The target was deoxyuridine 5'-triphosphate nucleotidohydrolase from Francisella tularensis subsp. holarctica.

Target sequence: MKVELKILNKELIKELPGYATEGSAAIDLRACISESIYLKSGECKLIATGIAINIANPNYAAMILPRSGLGHKKGLVLGNGTGLIDSDYQGELMVSCFNRSQETIEIEPLMRFAQLVIVPVVQANFEIVEDFSQQSVRATGGFGHTGV

Starting minibinder sequence: MTFKEQLNEQIEKYRKEFVGKDENGEQMYRGIKSILDNSPEQAEKNLQYYIDNFGGILTEEALSAAESILQFIKDYVAQ

The two are predicted to dock like this:
């Protein structure tokens, strides 16, 4: 599928974002900053990526996730948990960086500090009910609660 | 004046509430300017997203400024 990507800071962002291999689920997001930012233990700082995307297709969304190596080993995670990006969102991608470790984390200019995943999504039609019309086989061992 | 010009005036009216000693406020200002430059027709949705996701790390002054800009957008759309 095609996703439009706009480089908002061409002075700092020199490399095109892309998947590292055919099997990669995400692209890396880079810290679009001119000087290192230091996160003390428990600090949360907002860092721009210098890019924006346009998914345009409402059957898809994007998620901004921590990188597994940085999250597990260094404690660099997202202050908002997960960045959910709607298909019609076109603002600069921003990352709320949270340091859950006890040590200071340095975020260097252009450091790969988060990742972006495109995911299929479904907008449901919710029907409000008092009881489910069919019981799960897992939950009850049978079908129907009140339908004798 | 166009919507984009009026929105820019509102953003600049509140610039000092974002730009200063607080790095998060400066990044928020950068993000709001990006909305203006890249997708002004979706300004309400994009600014609401920033407030919902990042508002908790702003100073009270910066958050209040962002909410005031959002209210301006809502008022403009409603007329």
């Amino acid at each position: 599928m095609k996703v439009e990507l706009k480089i908002l800071n061409k002075e700092l962002i020199k490399e095109l974002p892309g998947y590292a291999t055919e099997g990669s689920a995400a692209i890396d997001l880079r810290a679009c900053i001119s000087e290192s930012i230091y996160l003390k233990s428990g600090e949360c700082k907002l860092i721009a990526t210098g890019i924006a995307i346009n998914i345009a297709n409402p059957n898809y969304a994007a998620m901004i996730l921590p990188r597994s190596g940085l999250g597990h080993k260094k404690g660099l995670v997202l202050g908002n948990g997960t960045g959910l990006i709607d298909s019609d969102y076109q603002g600069e991608l921003m990352v709320s960086c949270f340091n859950r470790s006890q040590e200071t984390i340095e975020i260097e200019p252009l450091m790969r500090f988060a990742q972006l995943v495109i995911v299929p999504v479904v907008q449901a039609n919710f029907e409000i009910v008092e009881d489910f019309s069919q019981q799960s086989v897992r939950a009850t061992g049978g079908f129907g609660h009140t339908g004798v | 004046m166009t919507f984009k010009e009026q929105l820019n005036e509102q953003i600049e009216k509140y610039r000092k509430e974002f730009v200063g000693k607080d790095e998060n406020g400066e990044q928020m200002y950068r993000g709001i300017k990006s909305i203006l430059d890249n997708s002004p027709e979706q300004a309400e949705k994009n600014l609401q997203y920033y407030i919902d996701n990042f508002g908790g790390i702003l100073t009270e002054e910066a958050l209040s400024a962002a909410e005031s800009i959002l209210q301006f957008i809502k008022d403009y759309v409603a007329q």

All structures and binding outcomes here were computed, and none was measured experimentally.

Round 1 made the replacement Y49R in binder helix 3, where tyrosine lay against target I85 and Y89. Computed binding stayed about level, and the starting design remained the parent sequence. Arginine formed a salt bridge with target D86 while binder K45 lost its own, so the exchange may have cancelled out.

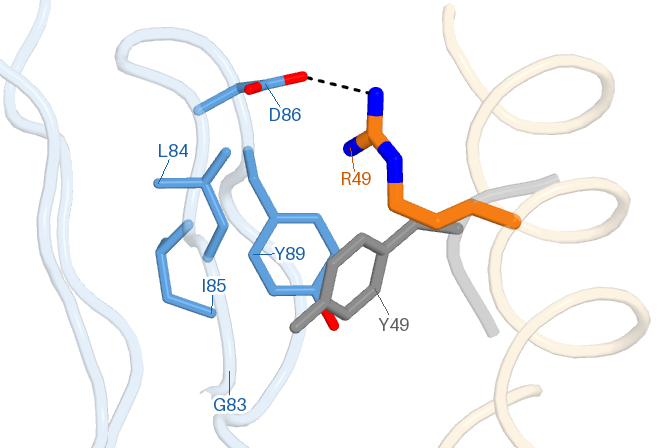
Y49R near target I85, D86 and Y89, with the old side chain gray, the new one orange and target residues blue. Dashes in these pictures mark polar contacts in a single prediction; only those that persist from model to model count as bonds in the text.

Round 2 tried N24Y in helix 2, where asparagine hydrogen-bonded to the backbone of target C44 and L46. The variant was predicted to bind far more weakly and was dropped. Tyrosine could not be placed reliably, leaving the cause uncertain, though its ring may have been too bulky.

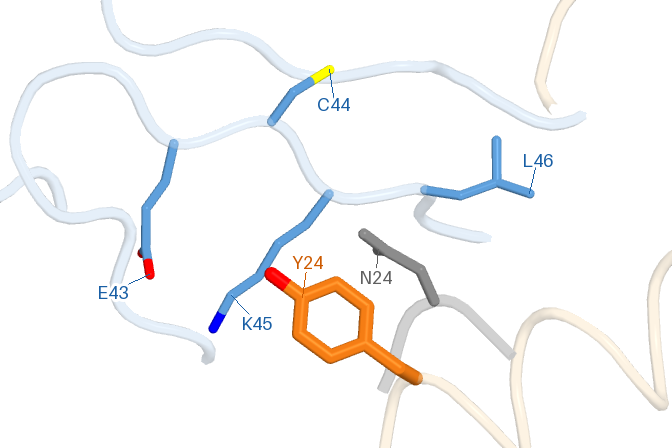
N24Y beside target E43, C44, K45 and L46.

Round 3 combined N46D, N53Q and E67R. Binder N46 touched target Y89, N53 hydrogen-bonded to target N80, and E67 had no lasting contact. Computed binding went up, and all three entered the parent sequence. D46 added hydrogen bonds to the backbone of target Q90 and G91, Q53 kept the existing bond, and R67 stayed off the interface. A carboxylate suits backbone NH groups, but no replacement was isolated.

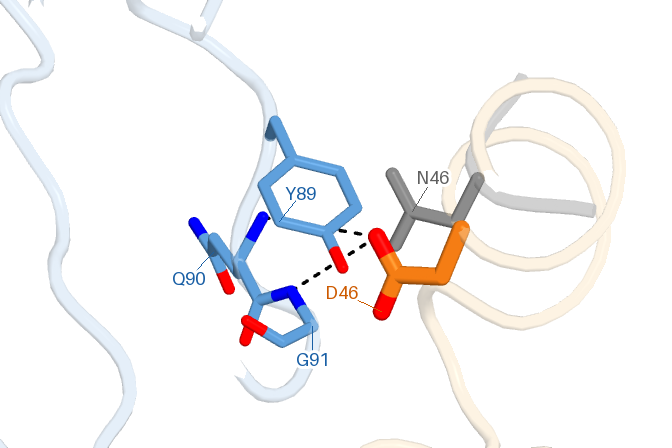
N46D beside target Y89, Q90 and G91.

In round 4, Y50L replaced a helix 3 tyrosine that touched target Y89 and M94 and hydrogen-bonded to the E92 backbone. The design was predicted to bind better and became the parent sequence. Leucine kept only the Y89 contact, while binder S34 now bonded to that backbone. The smaller side chain perhaps let helix 2 settle against the target.

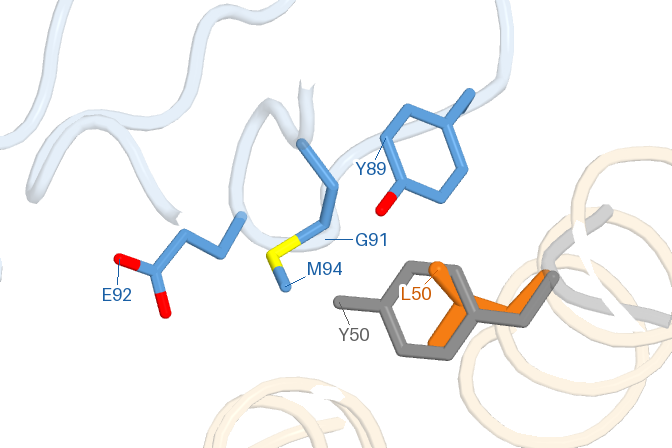
Y50L among target Y89, G91, E92 and M94.

Round 5 introduced K33Q at a helix 2 position with no persistent target contact. Predicted binding hardly changed, and K33 was retained. Glutamine found no partner either, which probably explains the indifference.

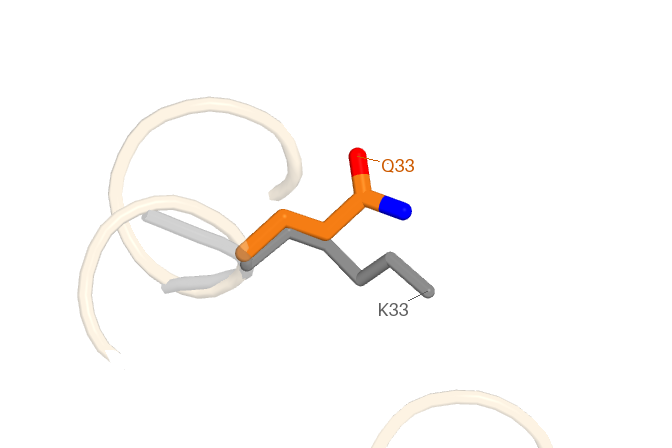
K33Q, with no target residue near enough to draw.

Round 6 tested I57M in helix 3, where isoleucine rested on target C44 and K45. Computed binding went up slightly, and M57 was carried forward. Methionine also reached target L46 and S96, suggesting that a longer, flexible side chain covered these strands better.

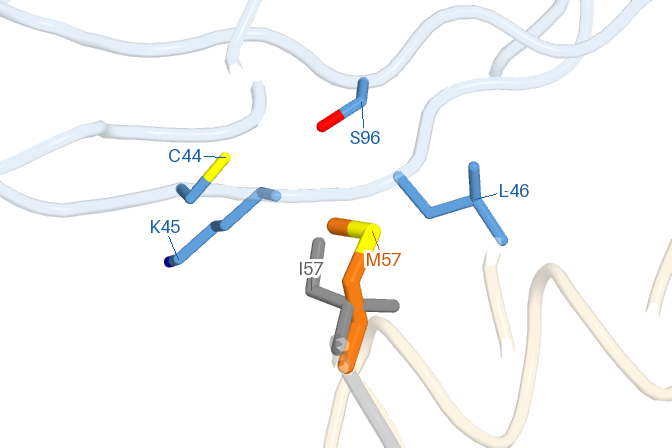
I57M against target C44, K45, L46 and S96.

Round 7 paired L7F, off the interface in helix 1, with D46N. Binder D46 had contacted target Y89 through G91 and bonded to the Q90 backbone. The result was expected to be a much weaker binder and was discarded. N46 kept only the Y89 contact. That loss may have mattered, or phenylalanine may have disturbed the binder's fold.

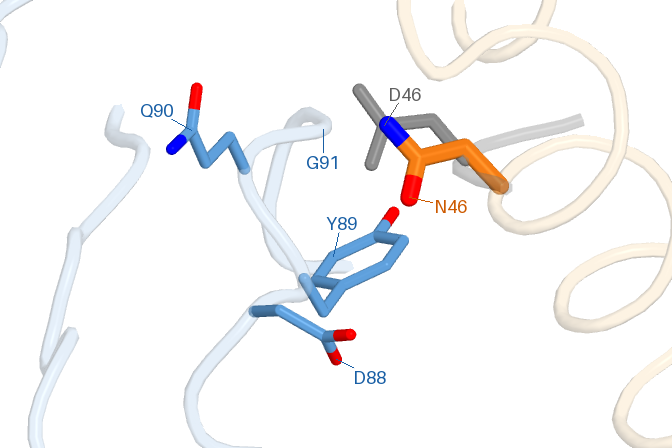
D46N near target D88, Y89, Q90 and G91.

Round 8 brought together R30V, D46E and Y49E. Binder R30 had touched target C32 and A48, bonded to the C32 backbone and formed a salt bridge with E92. Binder D46 held the target's Q90 loop, and Y49 met target Y89 and the L84 backbone. Computed binding went down sharply, so the parent sequence stood. V30 only grazed target A48 and E92, E49 lost the backbone bond, and E46 still held the loop. Losing the salt bridge and adding negative charge near target D86 and D88 were both plausible causes.

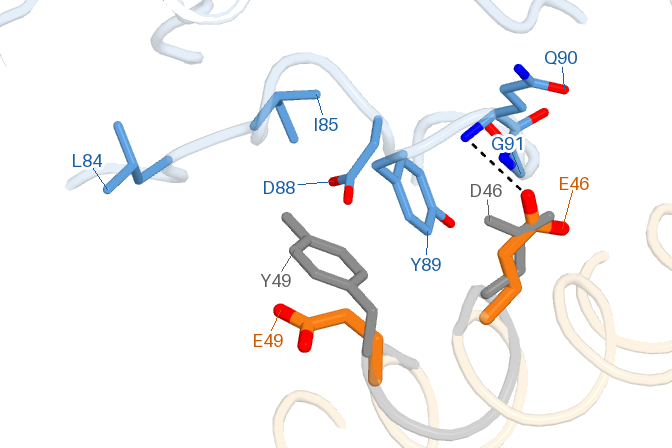
D46E and Y49E near target L84, D88, Y89, Q90 and G91.

Round 9 revisited Y49R, with tyrosine now touching target Y89 and hydrogen-bonding to the L84 backbone. The variant was predicted to bind about as well and was not adopted. Arginine preserved both contacts and paired with target D86, but binder E23 and M28 lost some packing, possibly offsetting the gain.

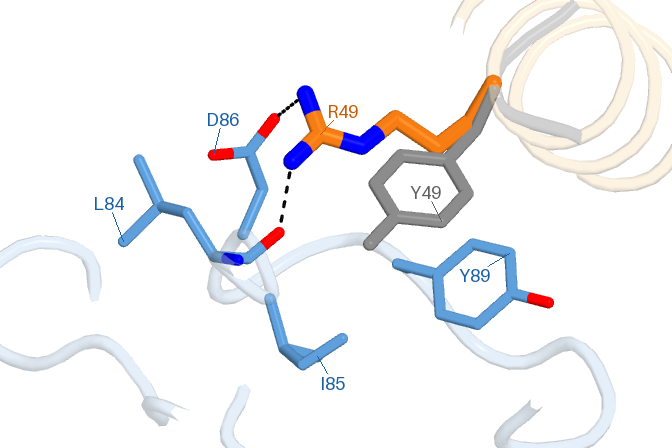
Y49R beside target L84, I85, D86 and Y89.

Round 10 made N24W, replacing the asparagine that bonded to the backbone of target L46. This design was predicted to bind worse and was set aside. Tryptophan spread over target C44, K45, L46 and S96 without that bond. Taken with N24Y, this suggested that a small polar group served this strand better than an aromatic ring.

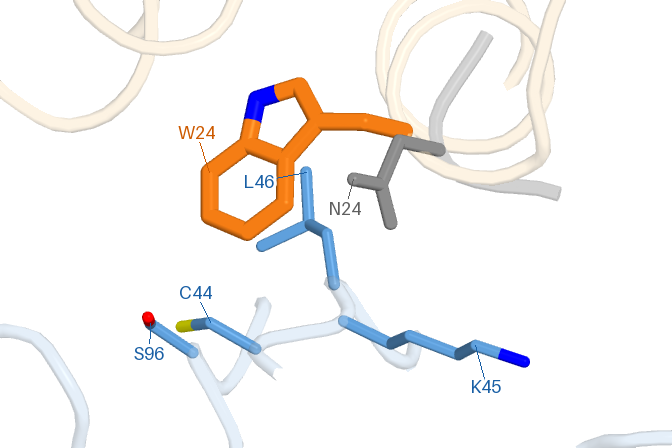
N24W against target C44, K45, L46 and S96.

Round 11 joined Q27Y and N38H. Binder Q27, in helix 2, lay on target L46 and I47 and bonded to the A48 backbone, while the binder's loop residue N38 just brushed target K6. Computed binding went down, and neither was kept. H38 met target Q90, and Y27 touched target I33, I37, L46, A48 and M94. Tyrosine lacked the backbone hydrogen bond, for which wider packing may have been poor compensation.

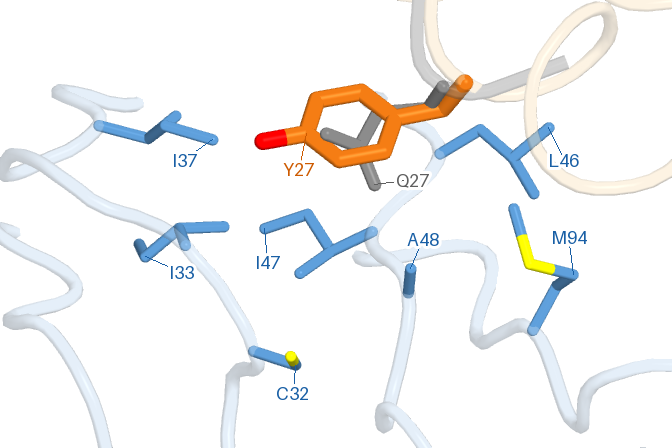
Q27Y among target I33, I37, L46, A48 and M94.

In round 12, D46N and M57I restored two starting residues. Binder D46 had gripped the target's Q90 loop, and M57 had covered target C44 through L46 and S96. Expected binding was essentially unchanged, and the parent sequence stayed. N46 touched only target Y89, and I57 only target C44 and L46. The reduced contacts did not explain this tolerance, which pointed tentatively to L7F as the liability in round 7.

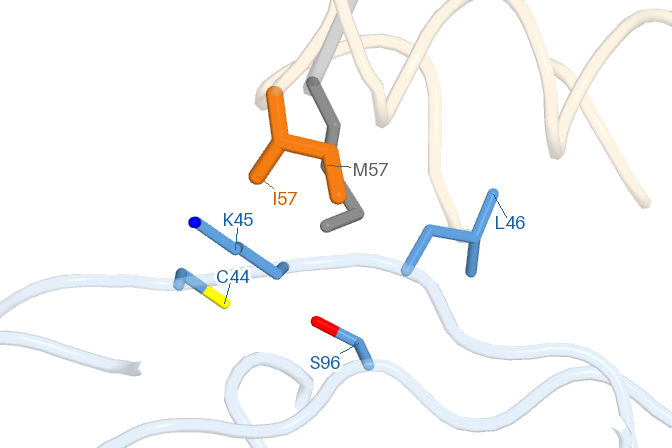
M57I beside target C44, K45, L46 and S96.

Round 13 coupled E23V with Q27Y. Binder E23 had touched target I37 and formed a salt bridge with target K45, while Q27 bonded to the backbone of target A48. The pair was predicted to bind more weakly and was rejected. Both new side chains packed against the target, but both polar interactions disappeared. Q27Y thus came under suspicion again, although it was never tested alone.

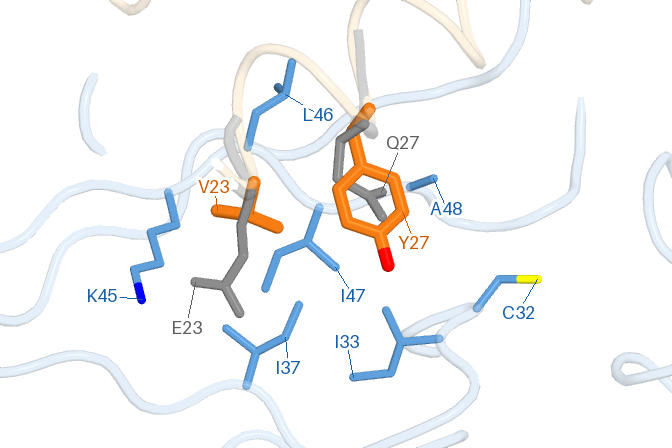
Q27Y and E23V near target I33, I37, K45, L46 and A48.

Round 14 combined I35N, Y49R and M57I. Binder I35 had no stable target contact, Y49 met target L84 and Y89, and M57 lay across the target strands around L46 and S96. Computed binding went down steeply, and none was retained. R49 formed salt bridges with target D86 and D88, but I57 scarcely reached the strands. N35 remained off the interface, where a polar group may have weakened the binder's own packing.

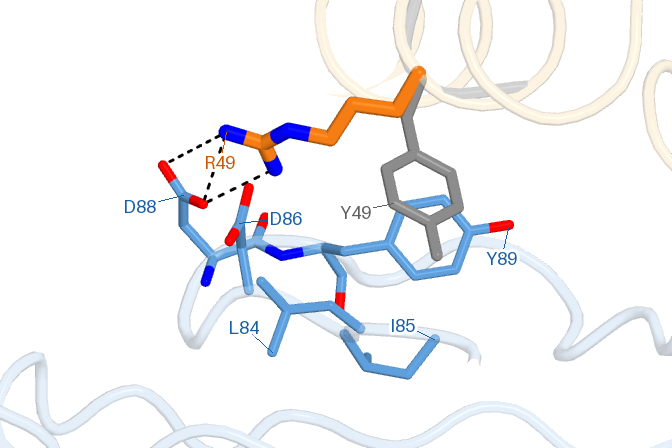
Y49R near target L84, I85, D86, D88 and Y89.

Round 15 applied only Y49R and M57I, starting from those same tyrosine and methionine contacts. The design was expected to be a weaker binder, leaving the parent sequence in place. R49 paired with target D86, while I57 lost target L46 and S96. Since Y49R alone had been neutral, M57I probably caused the drop in this setting. The deeper fall in round 14 implicated I35N.

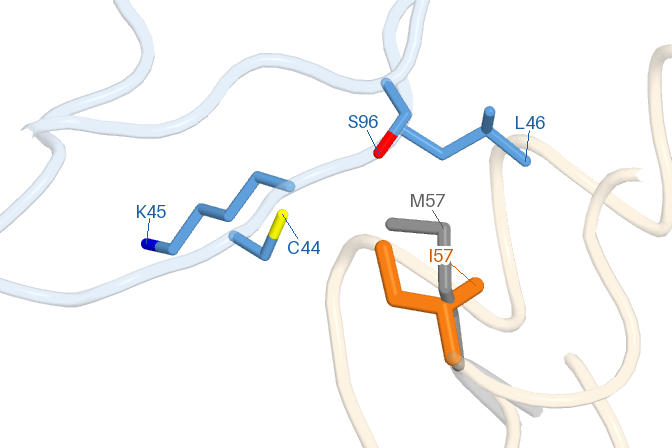
M57I against target C44, K45, L46 and S96.

Round 16 paired N38H with Y49R. Binder N38 had made only glancing contact with target K6, and Y49 met target Y89 and the L84 backbone. The variant was predicted to bind more tightly, and both replacements were kept. H38 rested on target Q90, while R49 touched target Y89 and formed a salt bridge with D86. Comparison with round 9 suggested that histidine made the difference, perhaps by supporting the same target loop, though it may have needed arginine alongside it.

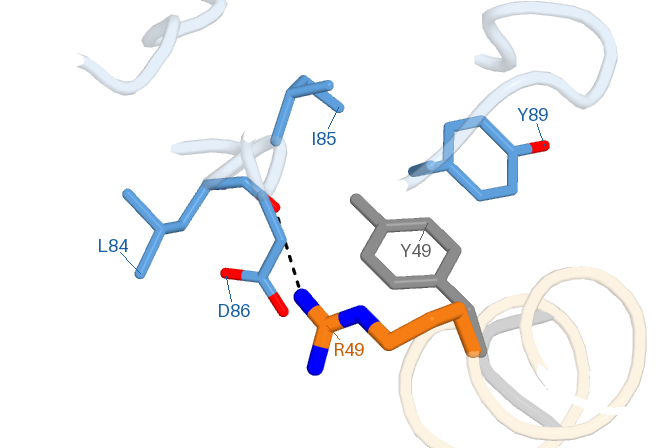
Y49R among target L84, I85, D86 and Y89.

The best design came from round 16 and carried N38H, N46D, Y49R, Y50L, N53Q, I57M and E67R. It was predicted to bind far better than the starting design, with a confidently modeled interface.

Final sequence: MTFKEQLNEQIEKYRKEFVGKDENGEQMYRGIKSILDHSPEQAEKDLQRLIDQFGGMLTEEALSAARSILQFIKDYVAQ

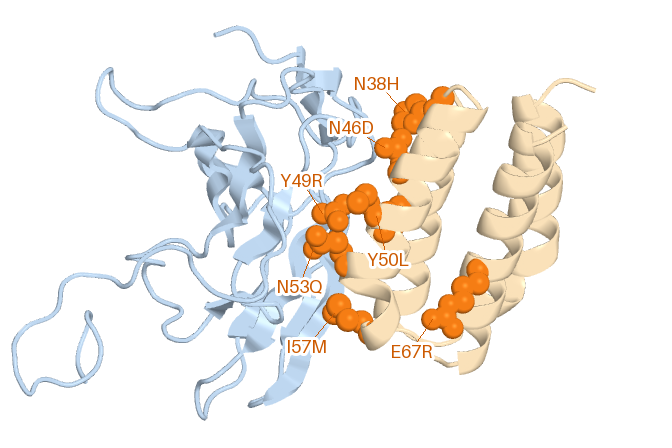
The final complex, with the target pale blue, the binder pale orange and side chains that differ from the start as orange spheres.

Along the target strand from C44 to A48, the predictions favored polar side chains on binder helix 2: N24 and Q27 for backbone hydrogen bonds, flanked by E23 and R30 for salt bridges with target K45 and E92. Binder F54 and M57 supplied hydrophobic cover around target L46 and S96, with methionine modestly preferred to isoleucine.

At the target loop from D86 to E92, they favored binder L50 over tyrosine, and H38 together with R49. Binder K45 and R49 complemented target D88 and D86, while D46 bonded to the loop's backbone, though it did not appear essential. The predictions argued against aromatic rings at binder position 24 and asparagine at 35. Less certainly, because these came in combinations, they also disfavored tyrosine at 27, valine at 23 or 30, glutamate at 49 and phenylalanine at 7.